Researcher: The target is a DUF507-containing protein from Nitrospirota: MRVPKSWLPIIAKKIVSRIVSGGLVESKVPINELFRQTEALLYDELTVEDRLADEVRQILKSFDGEIERKRLDYKALFDMTKRRLIKERNIVI

The starting antibody Fv, numbered sequentially along each chain, is: VH: EVQLQQSGAELVKPGASVKLSCTASGFTFTDAEMHWVKQRPEQGLEWIGRIYPRNGETRYDPKFQGKATITADTSSNSAYLQVSSLTSEDTAVYYCARDDGRIVAMDYWGQGTSVTVSS VL: DIQMTQTTSSLSASLGDRVTISCRASQDIIDLLNWYQQKPDGTVKLLIYYADDLYSGVPSRFSGSGSGTDYSLTISNLEQEDVATYFCQQTLMIPSTFGGGTKLEIK

Modelled complex:
Amino acid sequence: MRVPKSWLPIIAKKIVSRIVSGGLVESKVPINELFRQTEALLYDELTVEDRLADEVRQILKSFDGEIERKRLDYKALFDMTKRRLIKERNIVI
Amino acid sequence: EVQLQQSGAELVKPGASVKLSCTASGFTFTDAEMHWVKQRPEQGLEWIGRIYPRNGETRYDPKFQGKATITADTSSNSAYLQVSSLTSEDTAVYYCARDDGRIVAMDYWGQGTSVTVSS
Amino acid sequence: DIQMTQTTSSLSASLGDRVTISCRASQDIIDLLNWYQQKPDGTVKLLIYYADDLYSGVPSRFSGSGSGTDYSLTISNLEQEDVATYFCQQTLMIPSTFGGGTKLEIK
């Protein structure tokens, strides 16, 4: 994760307070729930690349023997697979 | 600005060794891989190998295994290519190039170092 | 090893032309194909990676296409600065290998 997890509540509070105090929305949920939802969204956004990398490693693990036997470039396959998943899922990195 | 500055031209005798350098600036050296590419006159490009400076791992074209040695020094942001037991076939321009780890391509190249092997 | 073949070693074209340079791999390289430009002074630049992705800062008149074993680089609206030798490269297998190059001249 690109920022420490302990920073997420601080960042979430700043975002929520700016939205509410700026009059951009009137909250239909308790402020604590909006804060919790914002924190969860930030966590998901900040960890997406790490989770994607793990998924690519799992996909390629089943091909480890072939990669070695054929002298395939693991880095090239990793990066290509990651790029495909980013495009297929419309992930913004 | 990304830059790769290569060492100057070399005139060497057969049987000797030469060590070429490539100094990087403008990016985090340990996040990238460094490649070496050989170009002989009137011939195409030959990939020699690459190094990952963070841990020193190398991959070589088998044709250059034992002939070429790629090293890196993270304290000076430099990659090196040593070519041993020089012959006329080693007369070439040698390029270093960066692979930034986000794409599988050499996106910045040094200016090239000319090595001439003559008796 | 995967052989990369550029059957046209040189070609000559006029300013403003559209030119296409071909590259064939000896086996399927699953779009792991780059294009490089080498100027007469020896300067080398990346143009295209992943067969058809334009590298940042490269003019949009350059484009890549192809799949499997057959790939192409297209230069639209040819300019004087495009005088260079163009190389394809596969990155699927070690050793990585290059095509023999296609030298482009303006007549």

Modeller: All structures and binding effects here come from prediction, not measurement.

Researcher: The first step makes light-chain D52Y in CDR-L2 and I94F in CDR-L3. What happens?

Modeller: The pair gives a better predicted binder and becomes the current lead. Light-chain Phe94 keeps isoleucine's backbone hydrogen bonds to target Arg71 and extends its packing from Asp73 to Arg71 and Leu72. Light-chain 52 has no steady contact before or after, so the broader packing is the likelier cause, though unproven. Meanwhile, heavy-chain Arg50 loses its salt bridge to target Asp73.

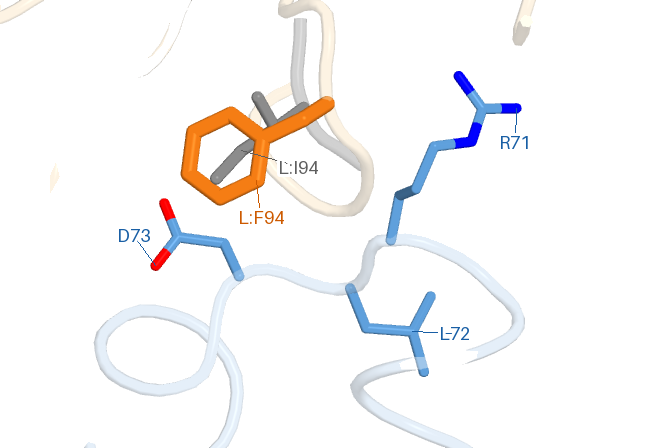
Light-chain I94F beside target Arg71, Leu72 and Asp73, with the old side chain gray, the new orange and the target blue. Dashes in these pictures mark polar contacts in a single prediction; the text follows the consensus of the predictions, so the two can differ.

Researcher: What about heavy-chain R59G and G101T with light-chain T91S?

Modeller: They are expected to hurt badly, and no reliable binding pose emerges. In the current lead, heavy-chain Arg59 only grazes target Arg71, heavy-chain Gly101 grazes Lys75, and light-chain Thr91 grazes Asp73 and Ala76. Such faint contacts don't explain the loss.

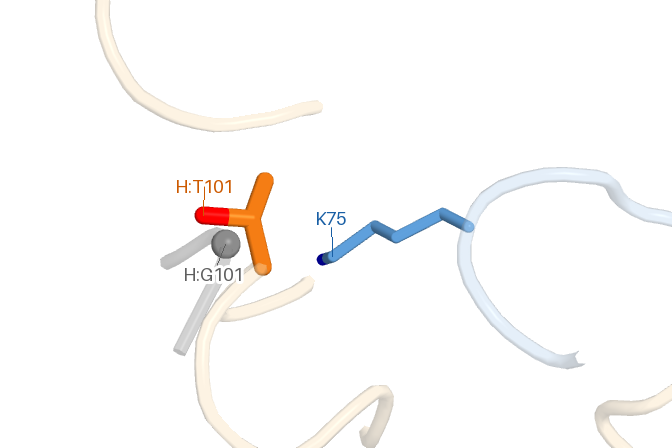
Heavy-chain G101T near target Lys75, overlaid on the earlier design's pose.

Researcher: And light-chain Y50F with F94S?

Modeller: This design is far inferior by the score and has no dependable pose. Y50F removes the hydroxyl from a CDR-L2 residue that hydrogen-bonds to target Asp79 and packs against Met80 and Arg83. F94S removes the ring covering the target's Arg71–Asp73 loop. Either could matter.

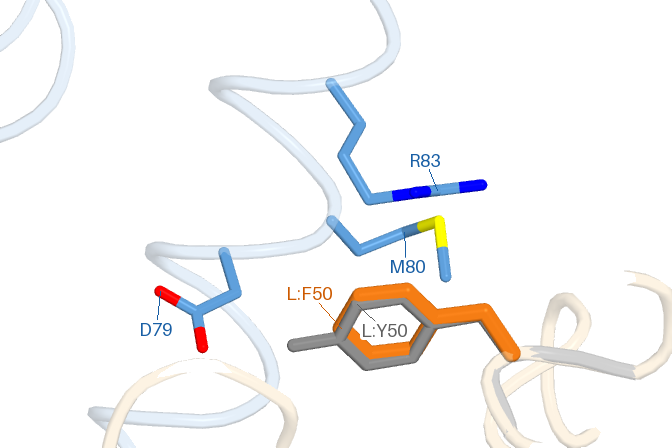
Light-chain Y50F near target Asp79, Met80 and Arg83, overlaid on the earlier design's pose.

Researcher: How do heavy-chain E33Y in CDR-H1 and G101S in CDR-H3 fare?

Modeller: They are predicted to stabilize the complex and are carried forward. Heavy-chain Glu33 has no steady contact, whereas tyrosine rests against target Lys75, plausibly because a ring suits lysine's hydrocarbon stem. Heavy-chain Ser101 only brushes Lys75 and Asp79. The salt bridge from heavy-chain Arg50 to target Asp73 also returns, although light-chain Tyr50 loses its hydrogen bond to Asp79.

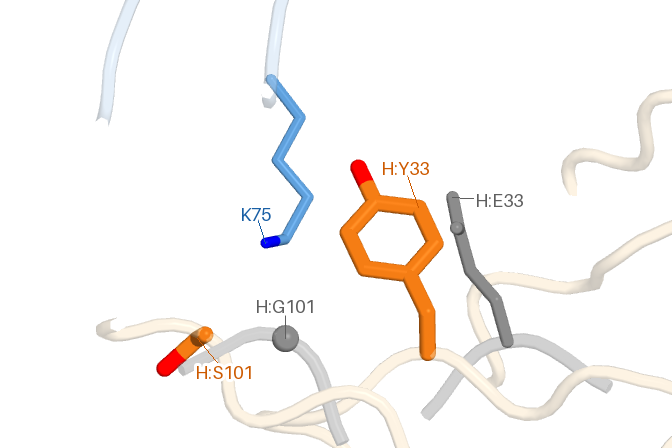
Heavy-chain G101S and E33Y around target Lys75.

Researcher: Suppose heavy-chain S101G restores the glycine, alongside light-chain F94K?

Modeller: That makes a poorer predicted binder, so the current lead stays. Light-chain Lys94 keeps the backbone bonds but loses contact with target Leu72. Heavy-chain Gly101 gains a backbone hydrogen bond to target Lys75, yet that lysine loses its packing with heavy-chain Tyr33 and its salt bridge with heavy-chain Asp99. Both sites may contribute.

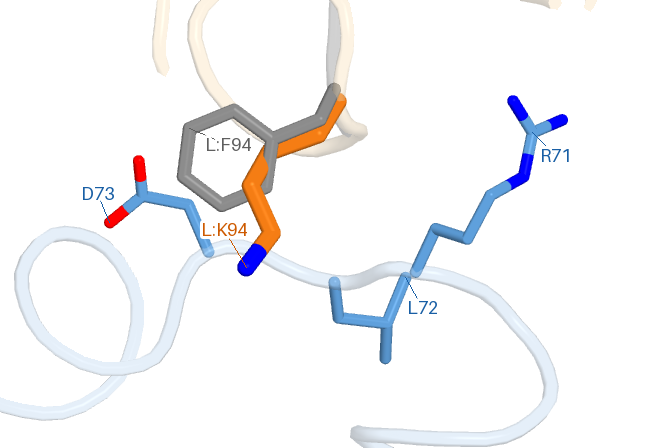
Light-chain F94K beside target Arg71, Leu72 and Asp73.

Researcher: What do light-chain L32I in CDR-L1 and F94R do?

Modeller: They are predicted to destabilize the complex severely. Light-chain Ile32 packs against target Ala76 and Met80 just as leucine does. Light-chain Arg94 keeps the backbone bonds and adds a hydrogen bond to target Leu72's backbone, but loses the ring's packing. That loss, with a positive charge near target Arg71, is my main suspect, though isoleucine's different branching may count too.

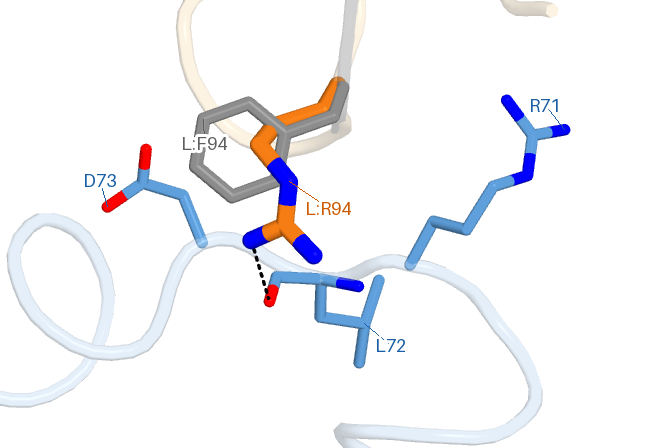
Light-chain F94R beside target Arg71, Leu72 and Asp73.

Researcher: Next come heavy-chain Y33L, R50K and I103L.

Modeller: Together they are expected to hurt. Heavy-chain Leu33 still packs against target Lys75, but Leu103 lacks isoleucine's backbone hydrogen bond to it. In CDR-H2, heavy-chain Lys50 hardly reaches target Asp73, so the salt bridge goes despite the conserved charge. Arginine's longer reach and forked tip may be what suits that aspartate.

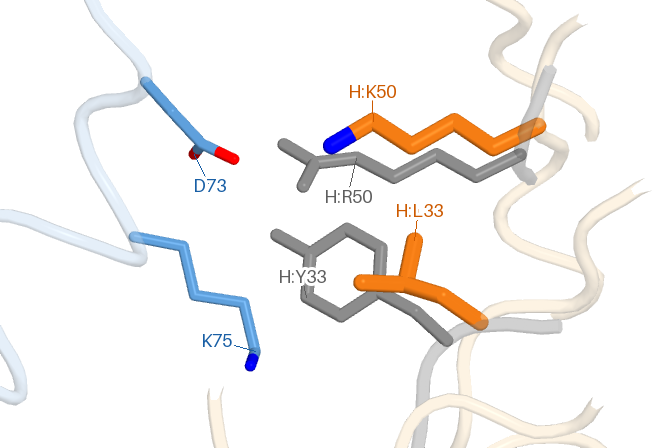
Heavy-chain R50K and Y33L near target Asp73 and Lys75.

Researcher: And light-chain M93E paired with F94K?

Modeller: The result is a much poorer predicted binder, with no trustworthy pose. Light-chain Met93 and Phe94 both pack against target Leu72 in the current lead. Making both charged plausibly deprives that leucine of nonpolar cover.

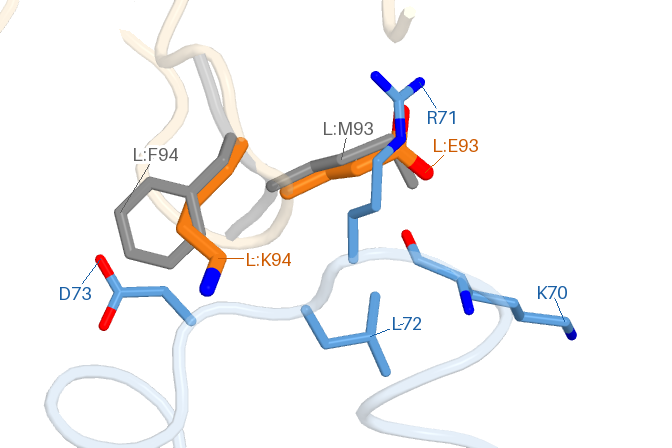
Light-chain F94K and M93E beside target Lys70, Arg71, Leu72 and Asp73.

Researcher: How about light-chain Y49Q, Y50L and M93Q?

Modeller: This trio is superior by the score and becomes the current lead. Light-chain Gln93 trades packing against target Leu72 for packing against Arg71 and a hydrogen bond to Lys70's backbone, a good use of a neutral amide. Light-chain Leu50 loses contact with target Asp79 but holds Met80 and Arg83, so a ring seems dispensable there. In the framework, light-chain Gln49 goes from no steady contact to skimming Arg83. The credit can't be divided.

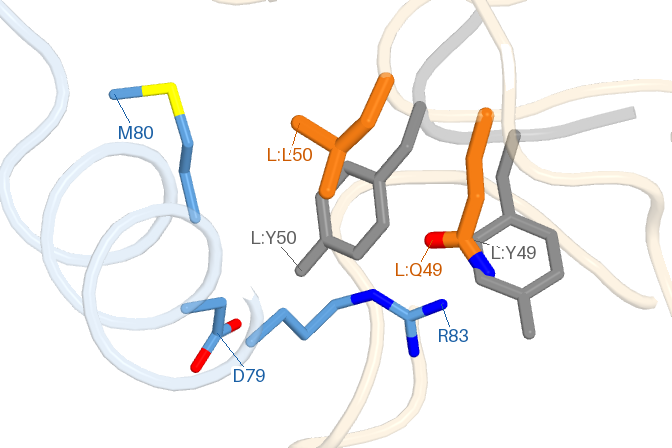
Light-chain Y50L and Y49Q near target Asp79, Met80 and Arg83.

Researcher: What comes of heavy-chain Y33W with light-chain L92F?

Modeller: Predicted binding is about the same, and neither change is kept. Heavy-chain Trp33 lies against target Lys75 as tyrosine does. Light-chain Phe92 retains leucine's packing with target Leu72 and backbone bond to Asp73, and also touches Leu77. The extra bulk seems tolerated without an evident benefit.

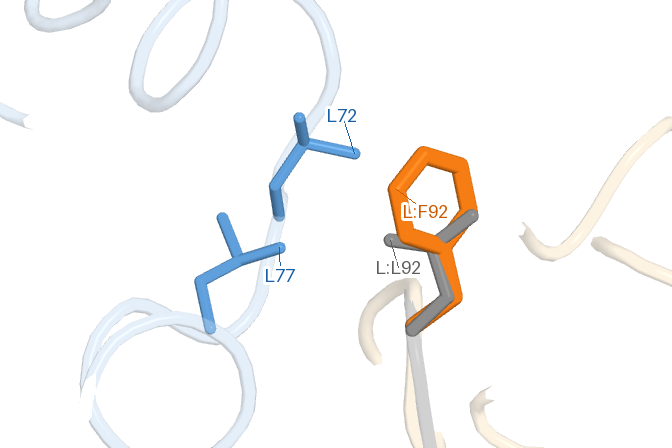
Light-chain L92F beside target Leu72 and Leu77.

Researcher: What about heavy-chain D99Y alone, in CDR-H3?

Modeller: It is expected to help and joins the current lead. Heavy-chain Asp99's salt bridge to target Lys75 gives way to a ring that packs against Lys75 and Asp79 and hydrogen-bonds to Asp79. Heavy-chain Ser101 now hydrogen-bonds to both, and heavy-chain Arg102 gains a backbone bond to target Arg83, while heavy-chain Asp100 and Ile103 lose theirs to Lys75. The rearranged network apparently outweighs the lost charge pair.

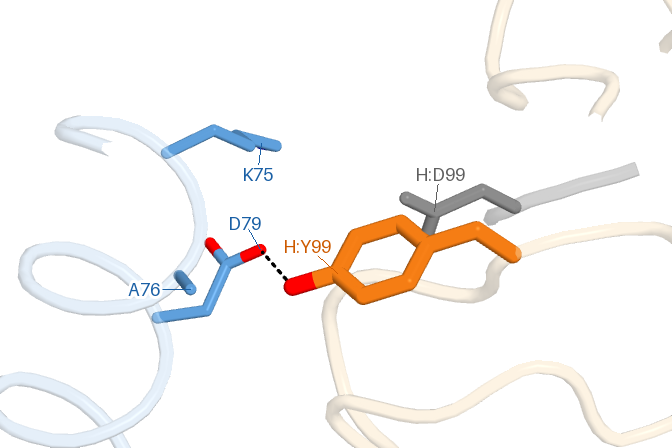
Heavy-chain D99Y near target Lys75, Ala76 and Asp79.

Researcher: And heavy-chain R50N by itself?

Modeller: It is predicted to destabilize the complex. The short, neutral asparagine has no steady contact, so the salt bridge to target Asp73 disappears. Heavy-chain Val104 also slips off target Met80, and light-chain Phe94 off Arg71. This isolates the arginine's value and fits the earlier lysine result.

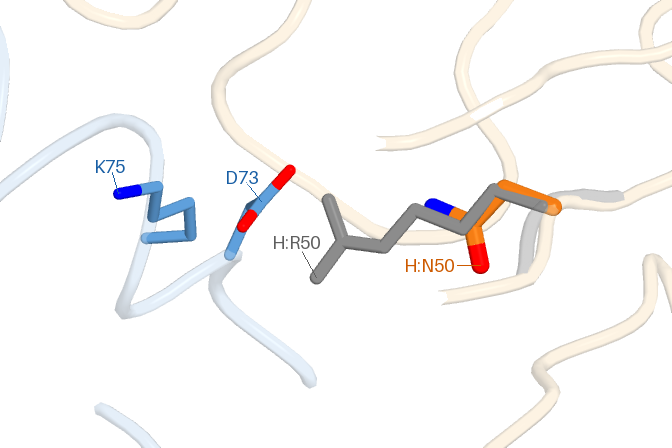
Heavy-chain R50N near target Asp73 and Lys75.

Researcher: Consider heavy-chain V104L with light-chain Q93D and F94H.

Modeller: The design is far inferior by the score and finds no convincing pose. Heavy-chain Val104 packs against target Asp79 and Met80, where leucine may be too large. Light-chain Asp93 lacks the amide donor for target Lys70's backbone, and His94 puts a more polar ring against the target loop. Without a pose, these remain guesses.

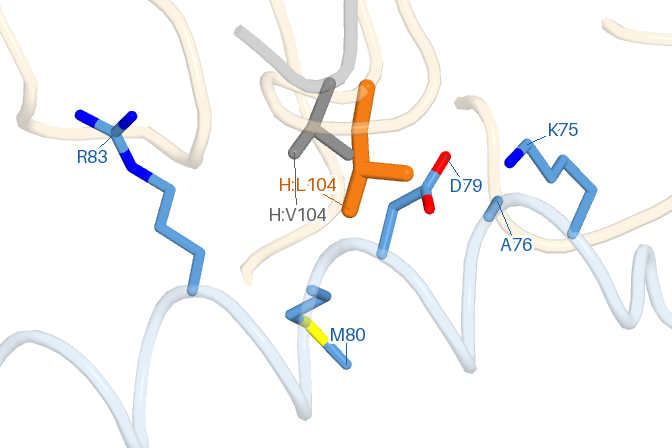
Heavy-chain V104L near target Lys75, Ala76, Asp79, Met80 and Arg83, overlaid on the earlier design's pose.

Researcher: What happens with heavy-chain R59E and S101R?

Modeller: They are expected to hurt greatly. Heavy-chain Arg101 replaces serine's hydrogen bonds to target Lys75 and Asp79 with a positive charge close to Lys75, which suggests repulsion. Heavy-chain Glu59 loses arginine's faint touch on target Arg71 and forms no steady contact despite the opposite charge.

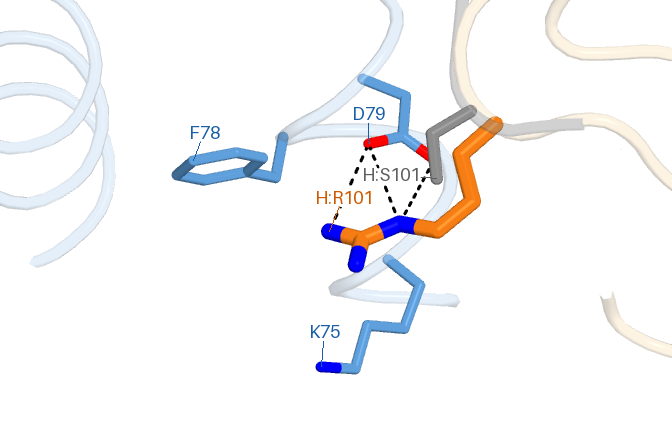
Heavy-chain S101R near target Lys75, Phe78 and Asp79.

Researcher: And heavy-chain S101N with V104G?

Modeller: That is a poorer predicted binder. Heavy-chain Asn101 keeps the hydrogen bond to target Lys75 but not Asp79. Heavy-chain Gly104 has no side chain to cover target Met80 and scarcely meets Asp79. Light-chain Ile30 also loses Met80, suggesting a looser fit along that helix.

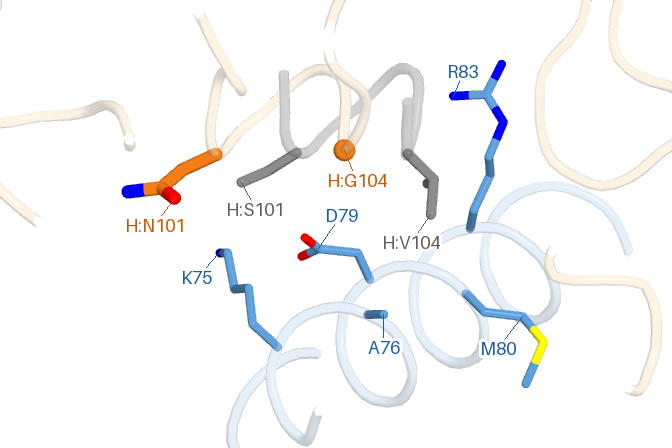
Heavy-chain S101N and V104G near target Lys75, Ala76, Asp79, Met80 and Arg83.

Researcher: Which design is best overall?

Modeller: The one carrying heavy-chain E33Y, D99Y and G101S with light-chain Y49Q, Y50L, D52Y, M93Q and I94F. It is a far better predicted binder than the start, though confidence in its interface is only moderate.

Its sequence is: VH: EVQLQQSGAELVKPGASVKLSCTASGFTFTDAYMHWVKQRPEQGLEWIGRIYPRNGETRYDPKFQGKATITADTSSNSAYLQVSSLTSEDTAVYYCARYDSRIVAMDYWGQGTSVTVSS VL: DIQMTQTTSSLSASLGDRVTISCRASQDIIDLLNWYQQKPDGTVKLLIQLAYDLYSGVPSRFSGSGSGTDYSLTISNLEQEDVATYFCQQTLQFPSTFGGGTKLEIK

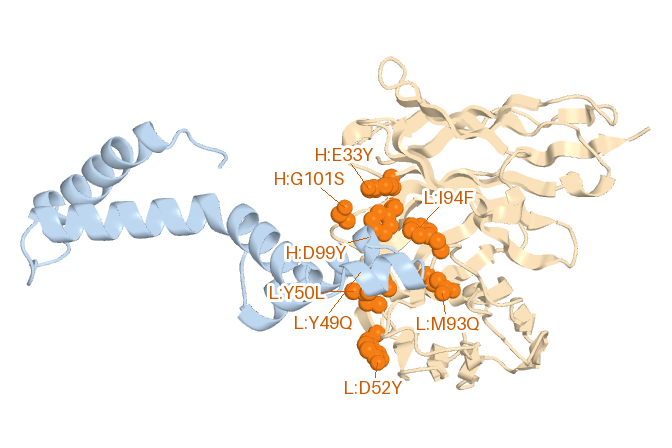
The final complex, with the target pale blue, the binder pale orange and side chains differing from the start as orange spheres.

Researcher: What does this target want from a binder?

Modeller: Along the target's Lys70–Asp73 stretch, the predictions favor backbone pairing with light-chain 92 and 94, a nonpolar ring at light-chain 94, a neutral amide at light-chain 93, and heavy-chain Arg50 reaching Asp73. Around target Lys75 and Asp79, they favor aromatics at heavy-chain 33 and 99 and a small hydrogen-bonding serine at heavy-chain 101. Target Met80 is covered by aliphatic side chains at heavy-chain 104 and light-chain 30, 32 and 50. Light-chain Asp1, Asp53 and Asp31 pair with target Arg71, Arg83 and Arg84 respectively, though no step tests them.

The predictions disfavor shortening heavy-chain Arg50. With less certainty, because those changes come in groups, they also disfavor polar or charged residues at light-chain 94, acids at light-chain 93, positive charge at heavy-chain 101, and enlarging or removing the side chain of heavy-chain Val104.